# An antibody Fv against a Chloroflexota MmcQ/YjbR family DNA-binding protein

Target: MQHHLEEVSQELQSLFEIEVLHWPGVTTRQMFGYPSYQVKDRLFAFLVAGDVVLTQLRSADRESLARHHAIQKFKTGERELKYWVRITVKDKRDLGVVMPFVRKSYEIALARALDK

Starting Fv, numbered sequentially along each chain: VH: QVQLVQSGAEVKKPGSSVKVSCKASGGTLSNLIIGWVRQAPGQGLEWVGSVFLKYGYPNYARKFQGRVTITADKSSNIAYMELTSLRFEDTAVYYCARIPKGDPRDFSKLFAIYMDVWGQGTTVTVSS VL: QSALTQPPSASGSPGQSVTISCTGTYNEDEYYRIGSWYQQHAGKVPKLMIFEDSKRPSGVPDRFSGSKSGNTASLTVSGLQAEDEADYYCSSVVSEKFEIVFGGGTKLTVL

Computed backbone of the complex, before any changes:
């Protein structure tokens, strides 16, 4: 079980990064052992155990994603992070469904960083 | 029980570098994150950065970016913190500490980060 | 512009309760989870007293309790004893930067 999850996650992480690291201004840093992705120092995504977490999605985009893929709202302690959504990505097809929303999270983060 | 033993005190000149070691022993050592915290005389605690020991992946506080390098030797379970271009204000006690890495699927605890085991501290004095 | 604000000092007499606050500057897109507290006696290493908001490590007496409401975490020391005289630091992670921050510390004096 764990070996299969790690292998799929590593492959999907590689495919994710091949796409995302070419987007203008993207940087990566480790978030306590998890890869995270920023544009102009604003976080837009990170990867946890085969899941993609998007941190900039507005409700319309989250609802659109939910019609095509199971999502989980993100909560830490008692507070829900309203722009955060967690998506389990099982394979390359799932990643293809999710990637337009990763791009949207990036675009929102970039627009917000340029506003200030 | 995980124990963290640090290298000894150092006296350094301004502009030089210091490399502090932190050896983890005992207990379960896989998936261990070592954090680095410093405390200048009479001051509070200040985050420096961390390393995920298994893969050597560092994370640096913005204040120290460009001057700090945090590395790991997973075969010996030693983390290192190197600070370059030392200044008088870098005089401090430098602590390493364990950050437990919980189940990655328990997102309710993602930001409940804590340091439960501390090294004894390494005093670094920067003086002419 | 995120910071953790603690009172610089607090005091109480033996047997009383003292509460130390820790308030994060809230940015609409940032979250502070002020989930841990550290005790430091003079000249000693810090010791974890509270983690995950309200949990105590083994060996920490139950007269130390943690709680939070909104962006404010609280450490309550009940049944105050002389050995509780120390500096206390809250700590959090800044969500978008994944940096650990500490409060400025509170010197607790037992009168």
């Amino acid at each position: 079980m764990q070996h299969h999850l790690e292998e799929v996650s590593q492959e999907l992480q590689s495919l994710f990064e091949i796409e995302v690291l070419h987007w203008p201004g993207v940087t990566t840093r480790q978030m306590f052992g998890y890869p995270s992705y920023q544009v102009k120092d604003r976080l837009f995504a990170f990867l946890v155990a085969g899941d993609v977490v998007l941190t900039q999605l507005r409700s319309a985009d989250r609802e659109s994603l939910a019609r095509h893929h199971a999502i989980q709202k993100f909560k830490t302690g008692e507070r829900e992070l309203k722009y955060w959504v967690r998506i389990t990505v099982k394979d390359k097809r799932d990643l293809g469904v999710v990637m337009p929303f990763v791009r949207k999270s990036y675009e929102i983060a970039l627009a917000r960083a340029l506003d200030k | 029980q995980v124990q963290l033993v640090q290298s000894g005190a150092e006296v350094k000149k301004p502009g030089s570098s210091v490399k502090v070691s932190c050896k983890a022993s005992g207990g379960t050592l896989s998936n261990l994150i070592i954090g680095w915290v410093r405390q200048a005389p009479g001051q509070g605690l200040e985050w420096v950065g961390s390393v995920f020991l298994k893969y050597g992946y560092p994370n640096y506080a913005r204040k120290f970016q460009g001057r700090v390098t945090i590395t790991a030797d997973k075969s010996s379970n030693i983390a290192y913190m190197e600070l370059t271009s030392l200044r008088f204000e870098d005089t401090a006690v430098y602590y390493c500490a364990r950050i437990p890495k919980g189940d990655p699927r328990d997102f309710s605890k993602l930001f409940a980060i804590y340091m439960d085991v501390w090294g004894q501290g390494t005093t670094v004095t920067v003086s002419s | 512009q995120s910071a953790l604000t603690q009172p610089p000092s607090a005091s109480g007499s033996p047997g009383q309760s003292v509460t130390i606050s820790c308030t994060g500057t809230y940015n609409e897109d940032e979250y502070y989870r002020i989930g841990s507290w550290y005790q430091q006696h003079a000249g000693k290493v810090p010791k974890l007293m509270i983690f995950e908001d309200s949990k105590r490590p083994s060996g920490v007496p139950d007269r130390f309790s943690g709680s939070k409401s909104g962006n404010t975490a609280s450490l309550t020391v009940s049944g105050l004893q002389a050995e509780d005289e120390a500096d206390y630091y809250c700590s959090s992670v800044v969500s978008e930067k994944f940096e650990i921050v500490f409060g400025g510390g509170t010197k607790l004096t037992v009168l």

All structures and outcomes here are computed, not measured: each effect comes from comparing predicted interfaces.

## Around target Phe32 and Thr76

The first variant combines heavy p.Asn59His, p.Ile99Glu and p.Arg105Gly. Asn59 hydrogen-bonds to the target's Gln30 backbone, Ile99 rests on target Phe32, and Arg105 only grazes the surface. Predicted affinity sinks below the parent's. His59 trades the hydrogen bond for contact with target Met31 and Phe32, while Glu99 hardly reaches Phe32. A carboxylate beside that ring may be costly.

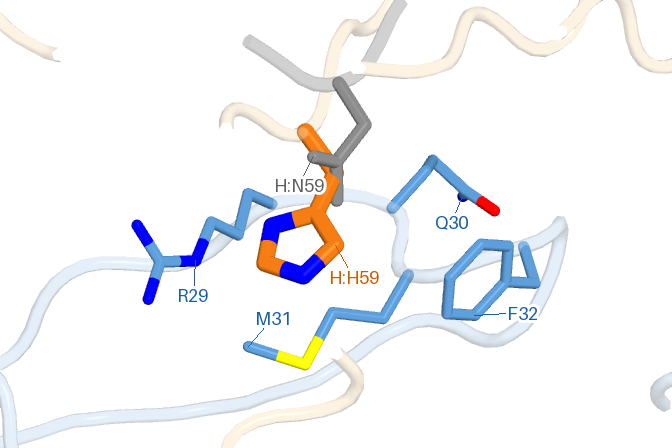
Heavy p.Asn59His near target Gln30, Met31 and Phe32, with the old side chain gray, the new orange and the target blue. In every panel, a dashed line is a polar contact in that particular model; the text counts only contacts that most of the models share.

Heavy p.Tyr57Ser and light p.Tyr31Phe alter a tyrosine on target Gln30 and another that bonds to target Thr76's backbone and lies against Arg79 and Leu81. Modelled binding stays put. Ser57 still meets Gln30, and Phe31 touches target Thr76, Leu81 and Trp84, so the lost hydrogen bond seems dispensable.

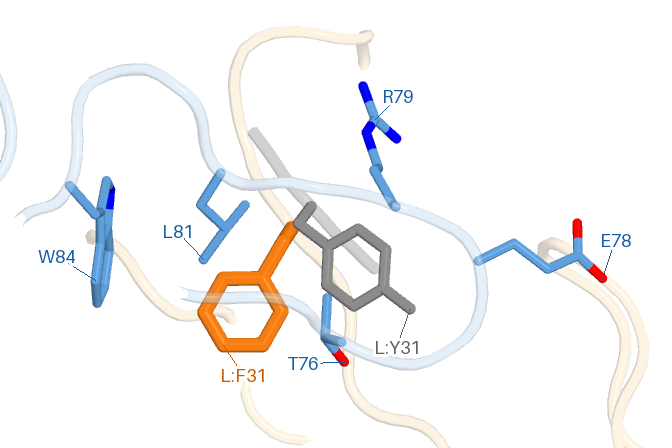
Light p.Tyr31Phe near target Thr76, Arg79, Leu81 and Trp84.

Next come heavy p.Phe52Leu, p.Arg105Lys and p.Phe111Trp. Phe52 covers target Gly33, and Phe111 sits against target Phe74, Thr76 and Trp84. Predicted engagement is comparable to the parent's. Trp111 adds target Leu81, but Leu52 barely reaches Gly33 and Lys105 has no lasting contact; gains and losses may cancel.

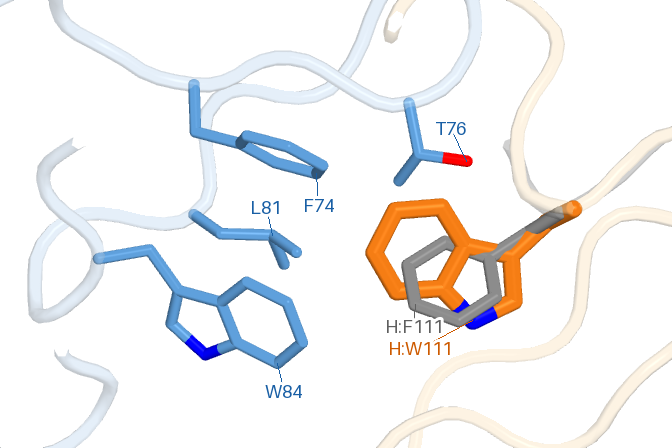
Heavy p.Phe111Trp with target Phe74, Thr76, Leu81 and Trp84.

Light p.Tyr31Asp and p.Arg33Val replace that same tyrosine by target Thr76 and an arginine against target Gly77. Computed affinity turns out higher, and this becomes the parent. Asp31 forms a salt bridge with target Arg79 and keeps Leu81, while Val33 settles on Thr76. Smaller, less positive side chains plausibly suit this arginine-bearing loop, though neither change is tested alone.

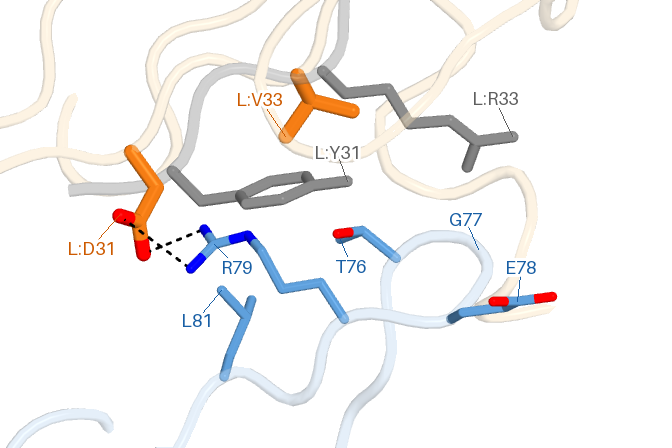
Light p.Tyr31Asp and p.Arg33Val by target Thr76, Gly77, Arg79 and Leu81.

Heavy p.Ile113Gly removes a side chain lying on target Phe32, and light p.Asp31Tyr replaces Arg79's salt-bridge partner. Affinity is predicted to fall. Gly113 holds no contact, heavy Trp47 also leaves Phe32, and Tyr31 touches target Arg79 and Leu81 without pairing charges. Either change could be responsible.

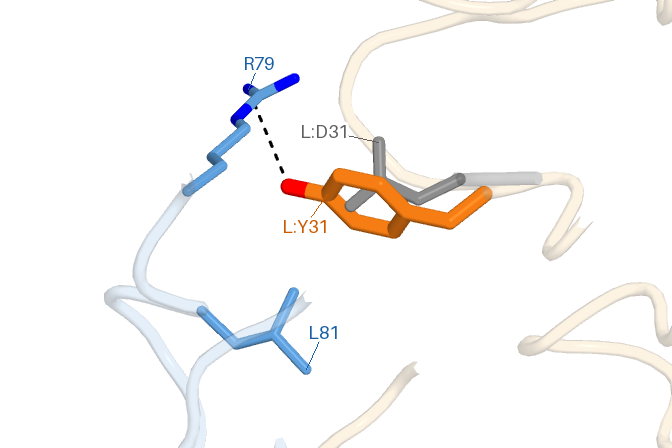
Light p.Asp31Tyr beside target Arg79 and Leu81.

With heavy p.Arg105Lys, near target Ala49 and Arg86, and light p.Asp31Ile, again at the salt bridge, expected binding holds steady. Lys105 just brushes Arg86, and Ile31 keeps only target Leu81. The bridge therefore looks optional, and avoiding a ring at light 31 may matter more.

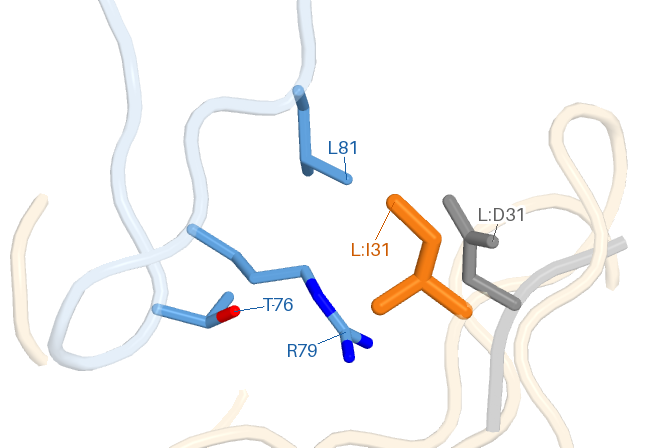
Light p.Asp31Ile near target Thr76, Arg79 and Leu81.

## CDR-H3 and the target's aromatic face

Heavy p.Phe52Gly and p.Leu110Ser shorten a residue touching target Glu7 and Gly33 and another nestled among target Tyr34, Phe46 and Phe74. Modelled engagement is reduced. Neither replacement keeps a stable contact, and the lost hydrophobic burial is the likely cost.

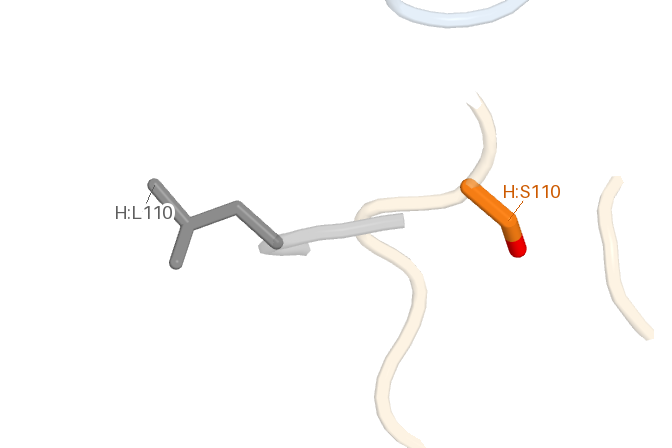
Heavy p.Leu110Ser, with the old binder overlaid on the new pose and no target residue close enough to draw.

Heavy p.Ile99Val and p.Phe107His come with light p.Ser95Arg. In the parent, these positions respectively graze target Phe32, lean on target Phe74 and Arg86, and touch target Trp84. Predicted affinity turns out unchanged. His107 keeps Phe74 and hydrogen-bonds to Arg86, Arg95 adds target Leu81, and Val99 remains marginal. A polar ring apparently serves at heavy 107.

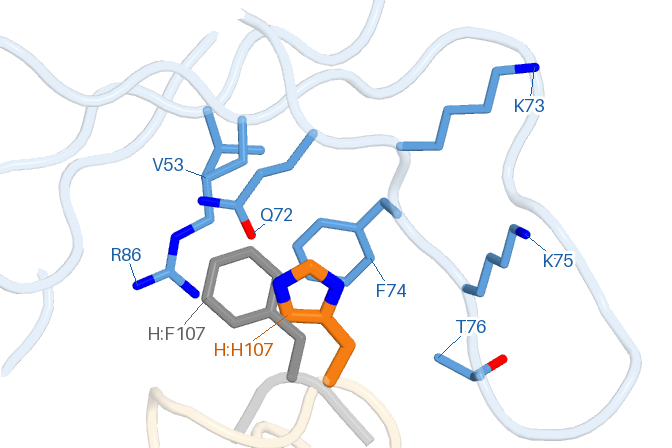
Heavy p.Phe107His near target Phe74 and Arg86.

Heavy p.Lys101Tyr and p.Phe111Ile change a lysine against target Glu7 and the ring on target Thr76, Leu81 and Trp84. Computed affinity drops below the parent's. Tyr101 only skims target Tyr34, while Ile111 touches Phe74 and Thr76 but loses Leu81 and Trp84. Losing Trp84, or the positive charge near Glu7, could explain it.

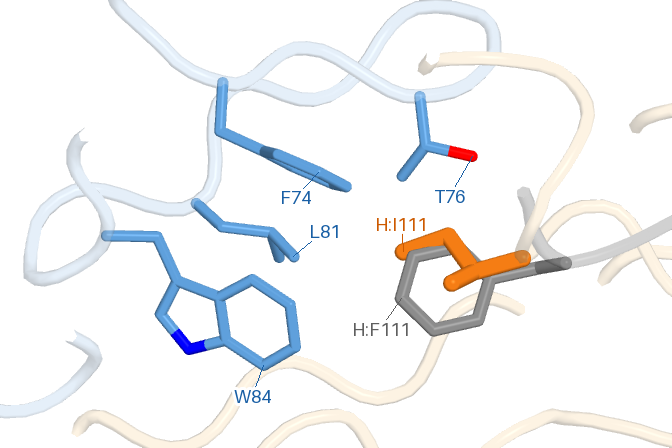
Heavy p.Phe111Ile with target Phe74, Thr76, Leu81 and Trp84.

Heavy p.Phe107Leu revisits the contact with target Phe74 and Arg86, while light p.Asp29Leu removes salt bridges to target Arg42 and Arg112. Modelled binding stays level. Leu107 keeps both neighbours, suggesting aromaticity is unnecessary there. Leu29 lies against target Tyr83 and Arg112, perhaps offsetting the lost bridges.

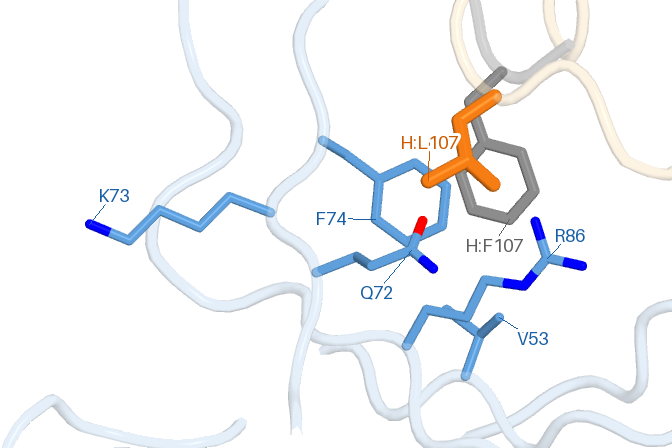
Heavy p.Phe107Leu near target Phe74 and Arg86.

Heavy p.Phe107Trp, at that same site, accompanies light p.Glu96Gly and p.Glu99Gln. Glu96 pairs with target Arg42, and Glu99 brushes target Arg29. Predicted engagement again matches the parent's. Trp107 spreads onto target Val48, Asp51 and Val53, but Gly96 loses the bridge and Gln99 makes no steady contact. The wider footprint brings no evident net gain.

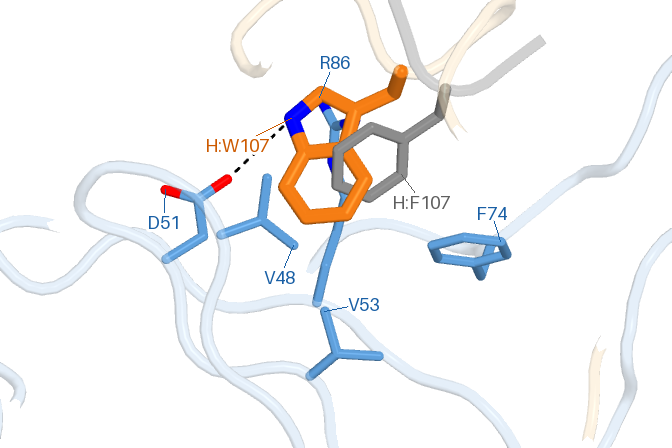
Heavy p.Phe107Trp with target Val48, Asp51, Val53, Phe74 and Arg86.

## CDR-L3 near target Arg29 and Asp41

Light p.Glu96Ser and p.Lys97Arg replace Arg42's partner and a lysine whose backbone bonds to target Arg29. Computed affinity turns out higher, giving a new parent. Ser96 makes only faint contacts, while Arg97 bridges to target Asp41 and lies along Arg29 despite their like charges. Heavy Phe52, Ile99 and Lys101 also close on target Phe32, although heavy Trp47 leaves it. The new bridge may drive the gain.

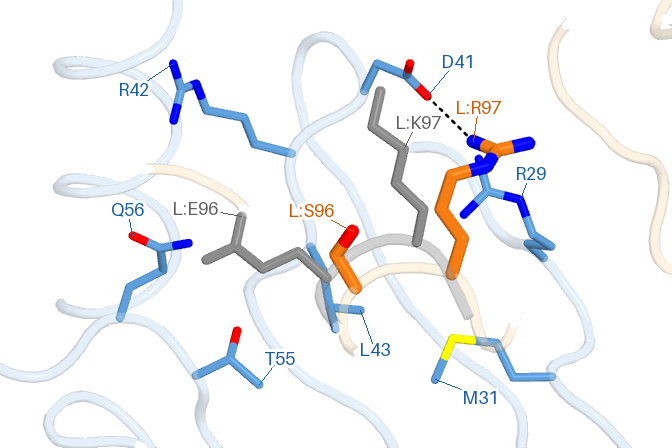
Light p.Glu96Ser and p.Lys97Arg near target Arg29, Asp41 and Arg42.

Heavy p.Tyr57His, on target Gln30, joins light p.Asp31Tyr and p.Arg97Tyr, at the bridges to target Arg79 and Asp41. Predicted affinity slips below the parent's. His57 keeps Gln30, and the tyrosines still touch Arg79 and Asp41, but without charge pairing. Heavy Arg62 loses its own bridge to Asp41, so weaker electrostatics may contribute.

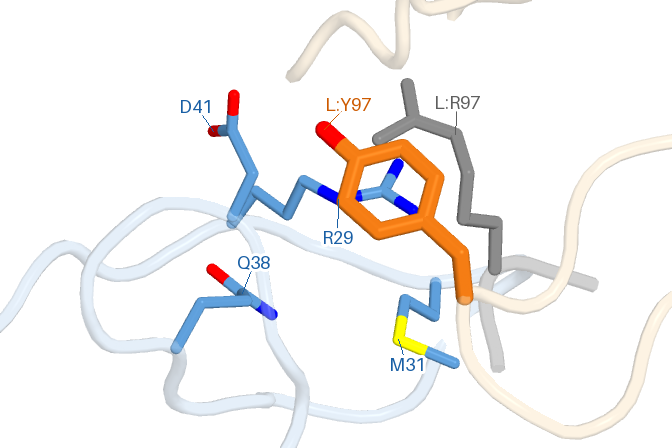
Light p.Arg97Tyr near target Arg29 and Asp41.

## CDR-H3 and CDR-H2

Heavy p.Pro100Arg changes a residue with no stable contact, and heavy p.Phe111Leu the ring on target Thr76, Leu81 and Trp84. Expected binding goes up, and both are carried forward. The pose shifts: Arg100 hydrogen-bonds to target Gln2, and Leu111 sits on target Phe74 and Trp84. Unlike isoleucine, leucine retains Trp84, but removing the proline may also let the loop reseat.

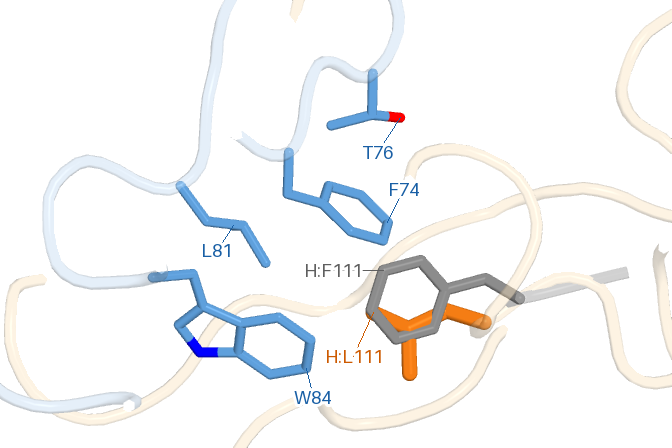
Heavy p.Phe111Leu with target Phe74, Thr76, Leu81 and Trp84.

Heavy p.Tyr57Trp, p.Asn59Phe and p.Leu110Ile come together. Tyr57 touches target Gln30, Asn59 bonds to target Arg29 and the Gln30 backbone, and Leu110 meets target Tyr34, Phe46 and Val48. Modelled engagement improves, and all three are kept. Trp57 extends to target Gly33, Phe59 covers Arg29, Met31 and Phe32, and Ile110 retains Phe46 and Val48. Broader nonpolar cover probably outweighs the lost hydrogen bonds. Histidine at 59 reached Met31 and Phe32 too, but is more polar and came with different changes.

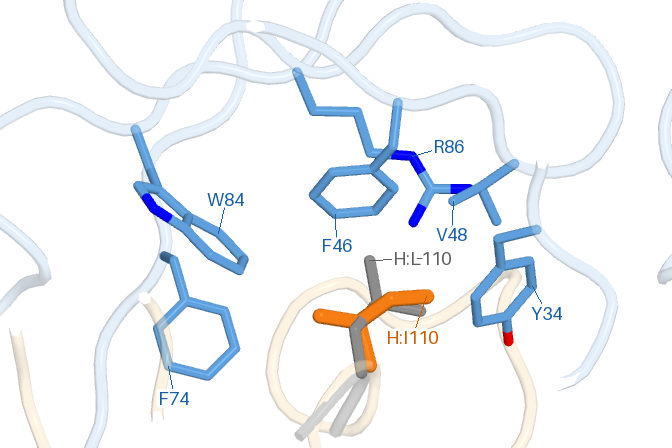
Heavy p.Leu110Ile near target Tyr34, Phe46 and Val48.

## What the target wants

That variant is the best overall, predicted to bind far better than the start, with a confidently modelled interface.

Its sequence: VH: QVQLVQSGAEVKKPGSSVKVSCKASGGTLSNLIIGWVRQAPGQGLEWVGSVFLKYGWPFYARKFQGRVTITADKSSNIAYMELTSLRFEDTAVYYCARIRKGDPRDFSKILAIYMDVWGQGTTVTVSS VL: QSALTQPPSASGSPGQSVTISCTGTYNEDEDYVIGSWYQQHAGKVPKLMIFEDSKRPSGVPDRFSGSKSGNTASLTVSGLQAEDEADYYCSSVVSSRFEIVFGGGTKLTVL

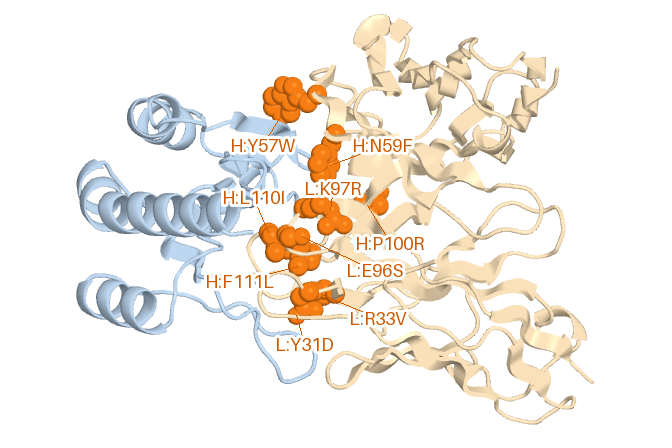
The final complex, with the target pale blue, the binder pale orange and side chains differing from the start as orange spheres.

The predictions favor a hydrophobic centre. Target Phe32 is enclosed by heavy Ile33, Trp47, Phe59, Ile99 and Ile113 and light Phe98 and Ile100, with heavy Phe52 and Trp57 covering neighbouring Gly33. Target Phe46, Val48, Phe74 and Trp84 suit aliphatic side chains at heavy 110 and 111, as in Ile110 and Leu111. Heavy 107 tolerates phenylalanine, histidine, leucine or tryptophan.

At the rim, they favor light Asp31 by target Arg79, a small light Val33 on Thr76, and positive charge near target Asp41. Heavy Arg62 supplies that charge in the final model, where the earlier contacts of light Arg97 and heavy Arg100 are no longer evident. The bridges from light 29, 31 and 96 appear replaceable.

The predictions argue against glycine or serine in place of heavy 52, 110 or 113, an acid at heavy 99, tyrosine at heavy 101 with isoleucine at 111, and tyrosine at light 31 or 97. Every variant carries several changes, so these preferences remain inferences from combinations.